# Designing a nanobody against a Lactobacillus DegV family protein

How does a binder cover a surface that is mostly nonpolar, yet dotted with polar groups that give up water when buried? That is the problem at this site on a DegV family protein from Lactobacillus, where helices and strands present methionines, alanines, branched side chains and aromatic rings, along with tyrosine hydroxyls and an arginine. All structures and binding effects here are computed, and would need experiments to confirm them.

Target sequence: MKIALVTDSTSVLTDQEVKDNNINVVPIPVIVGDKEYLEGVNITSAELFEKQKQGAAFPKTSQPSMGQMIELCNKLHGEGYEAIIAITLSSGISGFYQNMVNMAHNNPEYNLYPYDSKMTVRLQGYLVLAAARMIKMAWNQKLF

Starting nanobody sequence: EVQLVESGGGLVQAGGSLRLSCVASGIDIEHALLAWYRQPPGNERDWVATIFNTLTLYADSVKGRFTVSRDNAKNTLYLQMNSLEPEDTATYYCWDLDNEIWGQGTLVTVSS

Here is the predicted structure of the unmutated complex.
């Protein structure tokens, strides 16, 4: 079975980790005060940290647009992936997990399996890498 | 606290069947990503099967012979093993992604 692995940018995976594990990372908007940013597009982790040191409110995360996720799931489905595991940042700080649950329900052809990491940042990234190792083992046994 | 306890191992003749159980506590097995691994004597642990929601995955060596399932009411993960072969001899472990917790294992010995 060909399995796609999806996570959001709050997992803070390195480019090498993403490439080596064939991970699909969706950018998640970050709201600082009244301004919205996309990490890796118009703000970096370092810039977010500097804003917090200067007394800015703690950044609030949101979720990718529904359009972004539909486009990604259509692409992966069209590439022959038979299932999609989406490891999201904690449902305690974002609606992304619940939106993925709703998307999976409304679009059964994607065979989408949302996983609430209940974490973010590097701990979320660590879970994604553990899931990637499991998927690689299943895939590699098929090749041999 | 999270605990996984495997049971159901034993001695079985080739061609026979066994069902392994993994009783979980401290996790919601319905929403967990769970796996079975096995460690043959003198070897490293190998992946056997995964279950997450309705998704099931199997190693090629066990596909068609083994079936992973769960009973949410009992908070228990199962591995039904049919058409057992001597190379299936191993200690079998259940595993949980979220906590990276292993059980203590249950030994399966398949005699020819």
């Amino acid at each position: 079975m060909k399995i796609a692995l999806v996570t959001d940018s709050t997992s803070v995976l390195t480019d090498q980790e993403v490439k080596d594990n064939n991970i699909n990372v969706v950018p998640i908007p970050v709201i600082v005060g009244d301004k919205e940013y996309l990490e890796g597009v118009n703000i970096t982790s370092a810039e977010l940290f500097e804003k917090q040191k200067q007394g800015a409110a703690f950044p609030k995360t949101s979720q990718p647009s529904m359009g972004q996720m539909i486009e990604l799931c259509n692409k992966l489905h069209g590439e022959g992936y038979e299932a999609i595991i989406a490891i999201t940042l904690s449902s305690g700080i974002s609606g992304f997990y619940q939106n993925m649950v709703n998307m999976a329900h409304n679009n059964p052809e994607y065979n989408l399996y949302p996983y609430d990491s209940k974490m973010t940042v590097r701990l979320q990234g660590y879970l994604v890498l553990a899931a990637a190792r499991m998927i690689k083992m299943a895939w590699n046994q098929k090749l041999f | 606290e999270v605990q996984l306890v495997e049971s159901g191992g034993g001695l079985v003749q080739a061609g026979g069947s066994l069902r392994l159980s993994c009783v979980a506590s401290g996790i919601d097995i319905e929403h967990a990503l769970l796996a079975w691994y096995r460690q043959p004597p003198g070897n490293e642990r190998d992946w056997v099967a995964t279950i997450f929601n309705t998704l099931t995955l199997y190693a090629d060596s066990v596909k068609g012979r083994f079936t992973v399932s769960r009973d949410n009411a009992k908070n228990t993960l199962y591995l039904q093993m049919n058409s057992l072969e001597p190379e299936d001899t191993a200690t079998y472990y259940c595993w949980d992604l979220d906590n990276e917790i292993w059980g203590q294992g249950t030994l399966v010995t398949v005699s020819s």

Numbering is sequential along each chain, not by an antibody scheme. Initially, the nanobody's CDR2 loop lies against target M1, I3, I85 and Y113 to Y115. Its CDR3 loop meets target Y115 and the helix from L127 to R133, while its framework covers target M137 and A138. Each candidate is made from, and compared with, the best design so far, called the parent. Mutations always refer to the binder.

Candidate 1. L57R replaces a CDR2 leucine that rests against target M1 and I3 with a long, positively charged arginine. The result is a large predicted loss, and the parent stays. No reliable bound arrangement emerges, so the new contacts are unknown. In this parent, arginine may find nothing to make up for the leucine's nonpolar contacts.

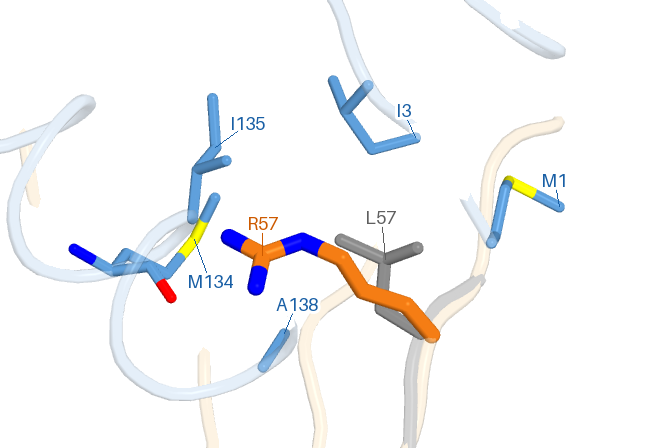
L57R is overlaid on the parent's pose, with the old side chain gray, the new one orange, and target M1, I3, M134, I135 and A138 blue. Only one of the repeated predictions is pictured each time, with dashes for its possible hydrogen bonds; a bond that most other predictions lack is treated as absent in the text.

Candidate 2. N53Q lengthens by one methylene a CDR2 amide side chain that touches target Y113. Computed binding goes down sharply, and the mutation is dropped. The binder cannot be placed with confidence, and the contacts do not explain why so modest a change costs so much.

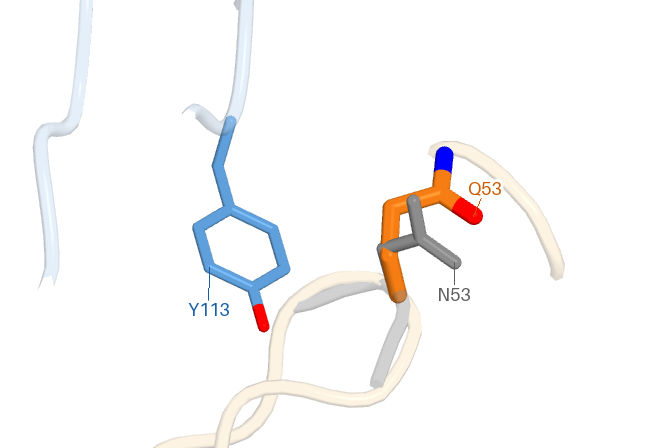
N53Q is overlaid on the parent's pose beside target Y113.

Candidate 3. L57N exchanges the leucine lying on target M1 and I3 for a polar residue of similar size. This is computed to be strongly unfavorable, so the parent is retained. The complex is uncertain, but a short amide plausibly loses the nonpolar packing without reaching a hydrogen-bond partner.

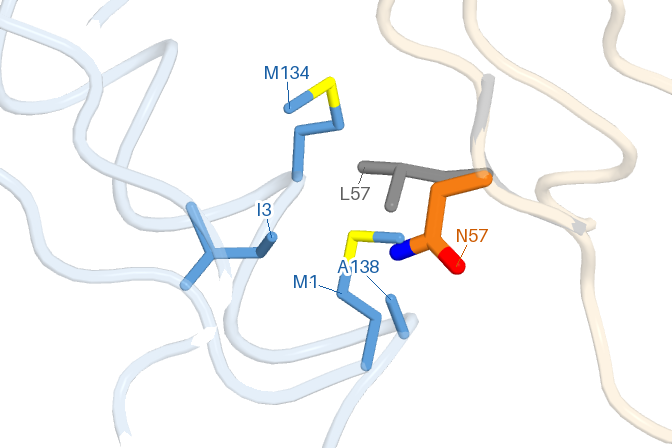
L57N is overlaid on the parent's pose near target M1, I3, M134 and A138.

Candidate 4. F52Y adds a hydroxyl to the CDR2 ring that sits against target Y113, P114 and Y115. Predicted affinity decreases greatly, and phenylalanine stays. Without a dependable pose, the reason is conjecture: the hydroxyl may lack room, or be buried without a partner.

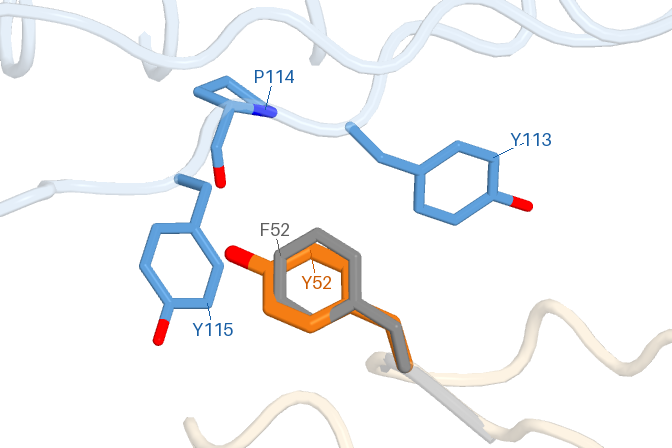
F52Y is superimposed on the parent's pose with target Y113, P114 and Y115.

Candidate 5. L97M puts a flexible, unbranched side chain in place of the CDR3 leucine nestled among target Y115, L127, A130 and A131. A predicted loss follows, leaving the parent unchanged. Methionine's placement is unreliable. Since both residues are hydrophobic, shape probably matters here as well.

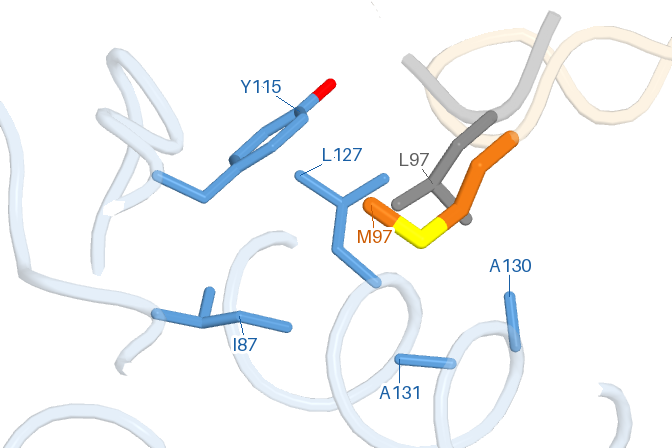
L97M is shown among target I87, Y115, L127, A130 and A131.

Candidate 6. T56L and D98A arrive together. Binder T56, in CDR2, has no consistent target contact, while D98, in CDR3, hydrogen-bonds through its backbone to target Y115. Predicted affinity increases, and both mutations pass into the new parent. Binder L56 still has no steady partner, and A98 only grazes target Y115 and L127. Removing a charge beside nonpolar surface may help, as may a change in CDR2's shape, but neither mutation can be credited alone.

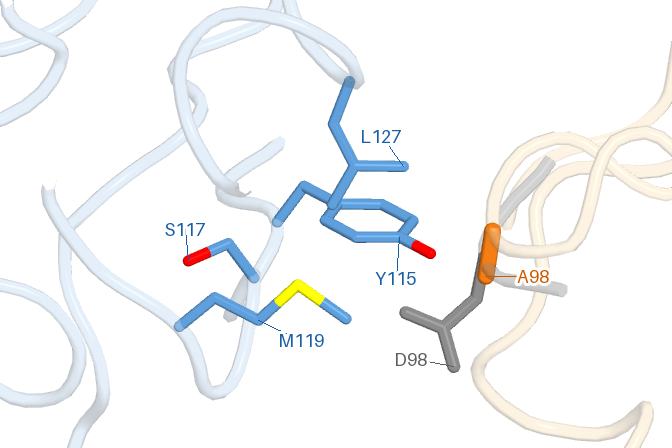
D98A is shown with target Y115, S117, M119 and L127.

Candidate 7. L33N makes a CDR1 position polar where the parent's leucine contacts target Y115 and M134. Computed binding goes far down, and the candidate is set aside. No trustworthy complex results. An amide is probably a poor substitute for hydrocarbon between an aromatic ring and a methionine.

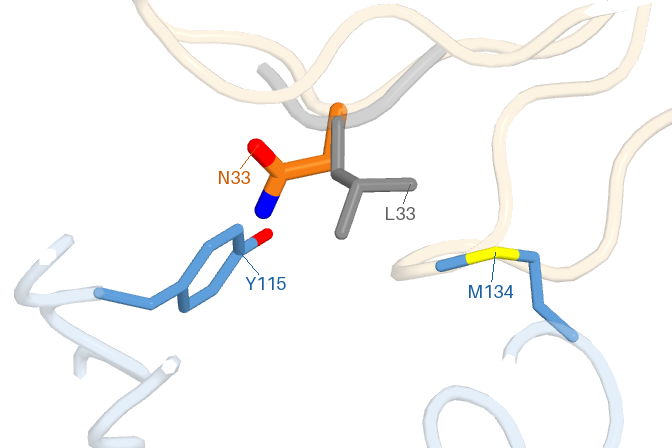
L33N is overlaid on the parent's pose beside target Y115 and M134.

Candidate 8. F52V and L97S shrink both the ring on target Y113, P114 and Y115 and the leucine on target Y115, L127, A130 and A131. The pair brings a large predicted loss and is discarded. The binder shifts: its V52 meets target I85, Y115 and M134, and its S97 touches target A130 and M134, with hydrogen bonds to the A130 backbone and R133. Binder H31 gains hydrogen bonds to target Y115 and K118, while binder W47 leaves target M137. The new polar contacts apparently cannot repay the lost hydrophobic bulk, though each mutation's share is unknown.

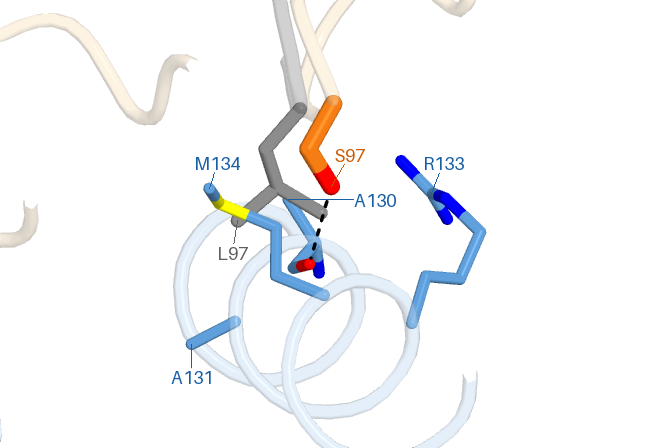
L97S is shown with target A130, A131, R133 and M134, with the parent laid onto the new pose.

Candidate 9. N53Q again extends the asparagine touching target Y113, now in a parent carrying T56L and D98A. It is computed to be favorable and is carried forward. Binder Q53 keeps that contact and hydrogen-bonds to the backbone of target P114, while the backbone of binder W47 bonds to target Q141. The extra reach probably helps, but given candidate 2, the benefit seems to depend on one or both earlier mutations.

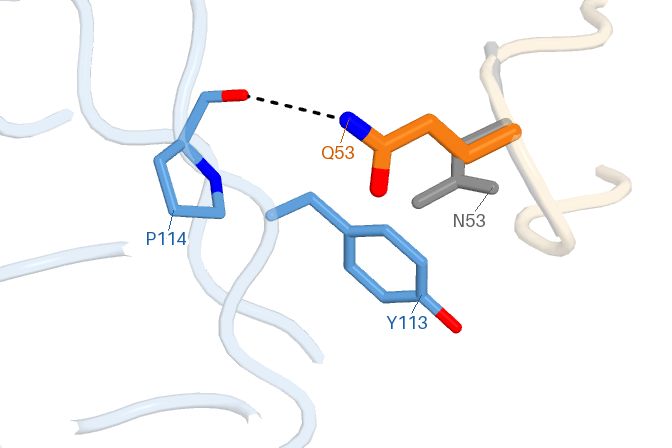
N53Q is shown beside target Y113 and P114.

Candidate 10. L33Y introduces a large aromatic side chain where the CDR1 leucine meets target Y115 and M134. Predicted affinity decreases steeply, so leucine remains. The bound geometry is unresolved. Tyrosine may be too bulky, and together with L33N this suggests a need for a medium-sized nonpolar residue.

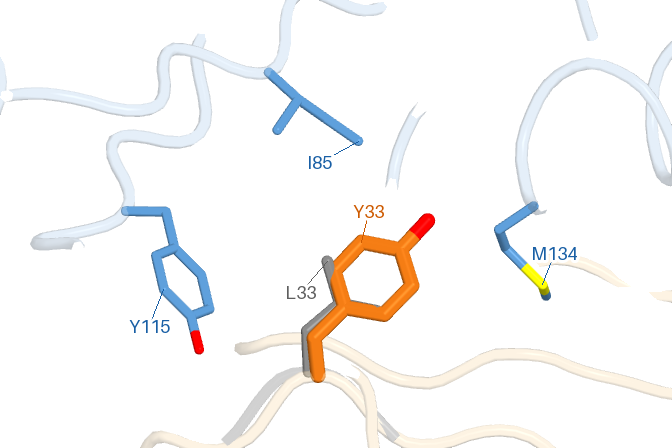
L33Y is shown with target I85, Y115 and M134.

Candidate 11. L57R returns, replacing the leucine on target M1 and I3 in a parent with N53Q, T56L and D98A. Computed binding goes up, making this the new parent. Binder R57 lies along target A138 and W139 and hydrogen-bonds to the A138 backbone. Binder Y37, T50 and F52 gain contacts with target M134, W139 and I85, respectively, while binder L33 loses target M134 and binder W47 loses target Q141. Arginine plausibly suits this helix end because its long stem can pack while its tip donates to a carbonyl. Candidate 1 suggests that this arrangement depends on the surrounding sequence.

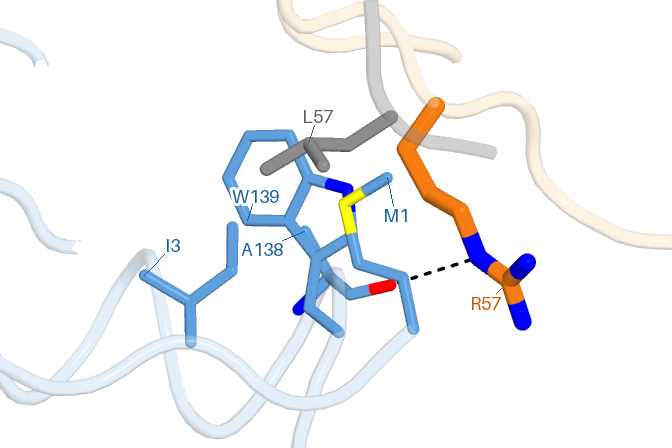
L57R is shown with target M1, I3, A138 and W139.

Candidate 12. T54N swaps a CDR2 threonine, hydrogen-bonded to target Y113, for asparagine. Predicted affinity is essentially unchanged, and the parent is kept. Binder N54 rests against the same tyrosine without the hydrogen bond, which suggests that the bond adds little or that packing compensates for it.

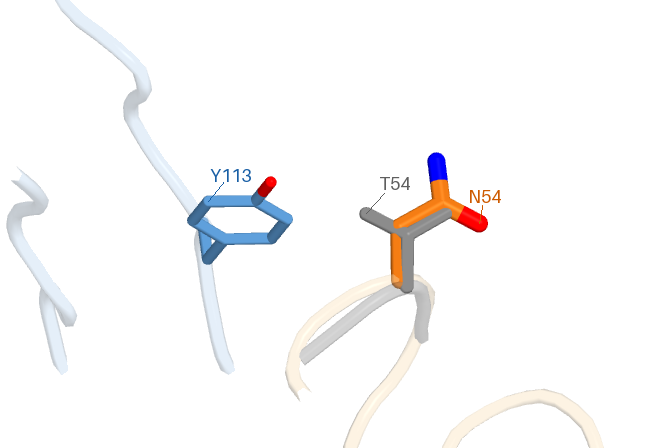
T54N is shown next to target Y113.

Candidate 13. W95L reduces a CDR3 tryptophan that contacts target M134 to a leucine. The change is computed to be highly unfavorable and is not kept. No convincing pose is found. The broad indole ring may both cover the methionine and support the binder's own loop, jobs that leucine could be too small to do.

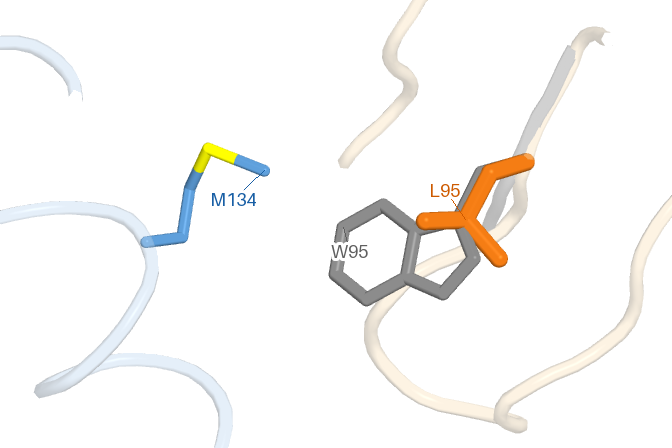
W95L is overlaid on the parent's pose beside target M134.

Candidate 14. L56T and R57L restore the starting residues where binder L56 brushes target W139 and binder R57 engages target A138 and W139. Together they give a predicted loss, and the parent stands. Binder T56 just reaches target M1, and L57 returns to target M1 and I3. The contacts that binder Y37, T50 and F52 gained in candidate 11 disappear, although binder L33 recovers target M134. Losing arginine is a plausible cause, but the effect of position 56 is not separated here.

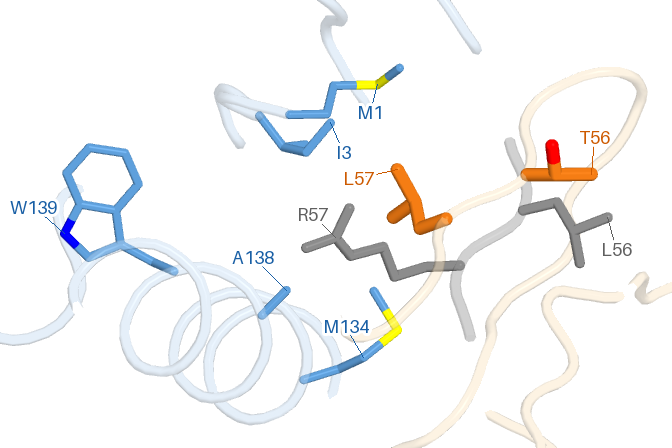
R57L and L56T are shown with target M1, I3, M134, A138 and W139.

Candidate 15. R57I alone substitutes a branched hydrocarbon for the arginine on target A138 and W139. Computed binding goes down, so arginine stays. Binder I57 touches target I3, and binder L33 and L55 pick up target M134 and M1, respectively. The backbone hydrogen bond is gone, however, as are the same neighboring contacts lost in candidate 14. In this parent, arginine's reach and polar tip appear more useful than added hydrophobicity.

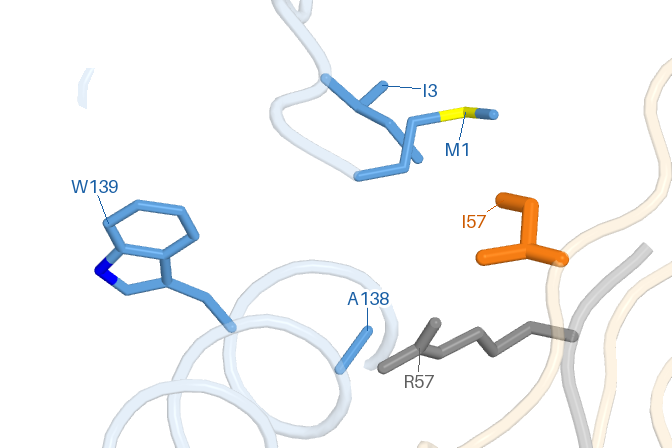
R57I is shown with target M1, I3, A138 and W139.

Candidate 16. F52E places a carboxylate where the phenyl ring now contacts target I85, Y113 and Y115. The predicted loss is large, and the mutation is rejected. The binder's position is uncertain, but removing the ring and stripping water from a charge against this largely nonpolar patch are both likely to be costly.

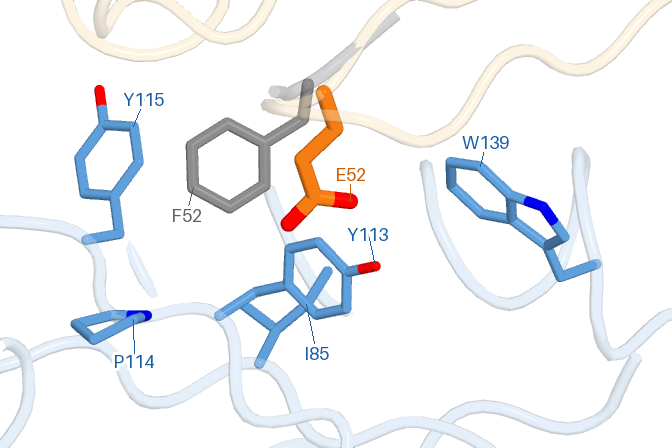
F52E is overlaid on the parent's pose among target I85, Y113, P114, Y115 and W139.

Candidate 17. L97V shortens the CDR3 leucine spanning target Y115, L127, A130 and A131. Predicted affinity decreases, and the parent is retained. Valine keeps the target alanines but no longer reaches Y115 or L127. It is probably too short, and a new contact between binder A35 and target M134 does not appear to compensate.

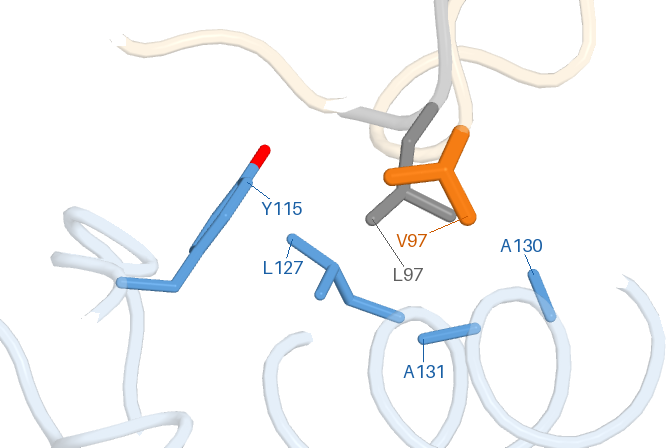
L97V is shown with target Y115, L127, A130 and A131.

Candidate 18. T50Y enlarges a small CDR2 residue lying against target M134 and W139. This is computed to be very unfavorable, and threonine stays. Binder Y50 keeps only target M134. Binder Y37, F52 and L55 lose target M134, I85 and W139, respectively, although binder L33 gains target M134 and binder R57 gains target M1. The ring likely crowds the interface and disturbs its neighbors' fit.

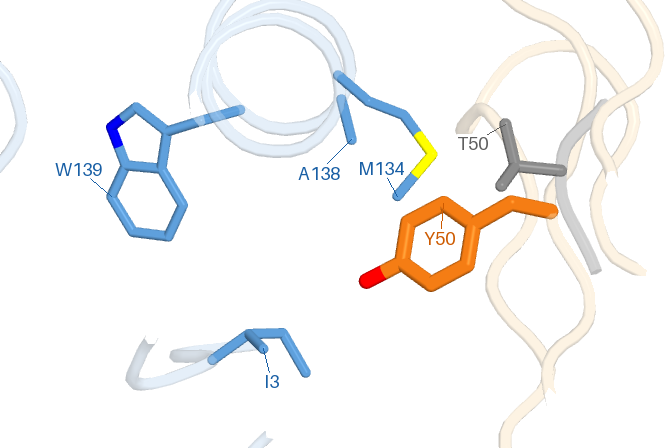
T50Y is shown with target I3, M134, A138 and W139.

The best design overall is candidate 11, which carries N53Q, T56L, L57R and D98A. It shows a large predicted gain over the starting nanobody, and its interface is modelled with confidence.

Final sequence: EVQLVESGGGLVQAGGSLRLSCVASGIDIEHALLAWYRQPPGNERDWVATIFQTLLRYADSVKGRFTVSRDNAKNTLYLQMNSLEPEDTATYYCWDLANEIWGQGTLVTVSS

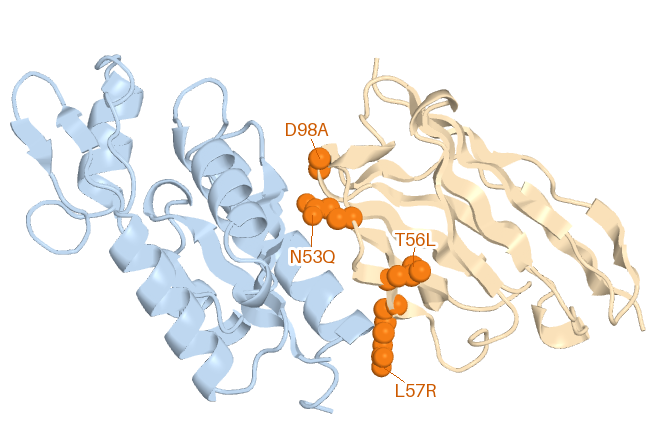
The final complex is shown with the target pale blue, the binder pale orange, and side chains that differ from the start as orange spheres.

For this target, the predictions favor a closely fitted hydrophobic center. That means phenylalanine at binder position 52 against target I85, Y113 and Y115, leucine at 97 spanning target Y115, L127, A130 and A131, and tryptophan at 95 over target M134. They also favor keeping leucine at binder position 33 and a small residue such as threonine at 50. Binder Y37, W47 and L55 extend the modelled packing, and binder E100 forms a salt bridge with target R133, although no candidate tests these positions.

Around that center, the predictions favor polar side chains long enough to reach the target's backbone: binder Q53 for target P114, and binder R57 for target A138. Both help only in parents that already carry T56L and D98A, so the mutations are best treated as a set. Binder position 54 accepts threonine or asparagine. The changes predicted to weaken binding, and so to avoid, are shrinking the central hydrophobic residues, making them polar or charged, and putting tyrosine at binder position 33 or 50. Even close substitutes such as F52Y and L97M are computed to be unfavorable where tried.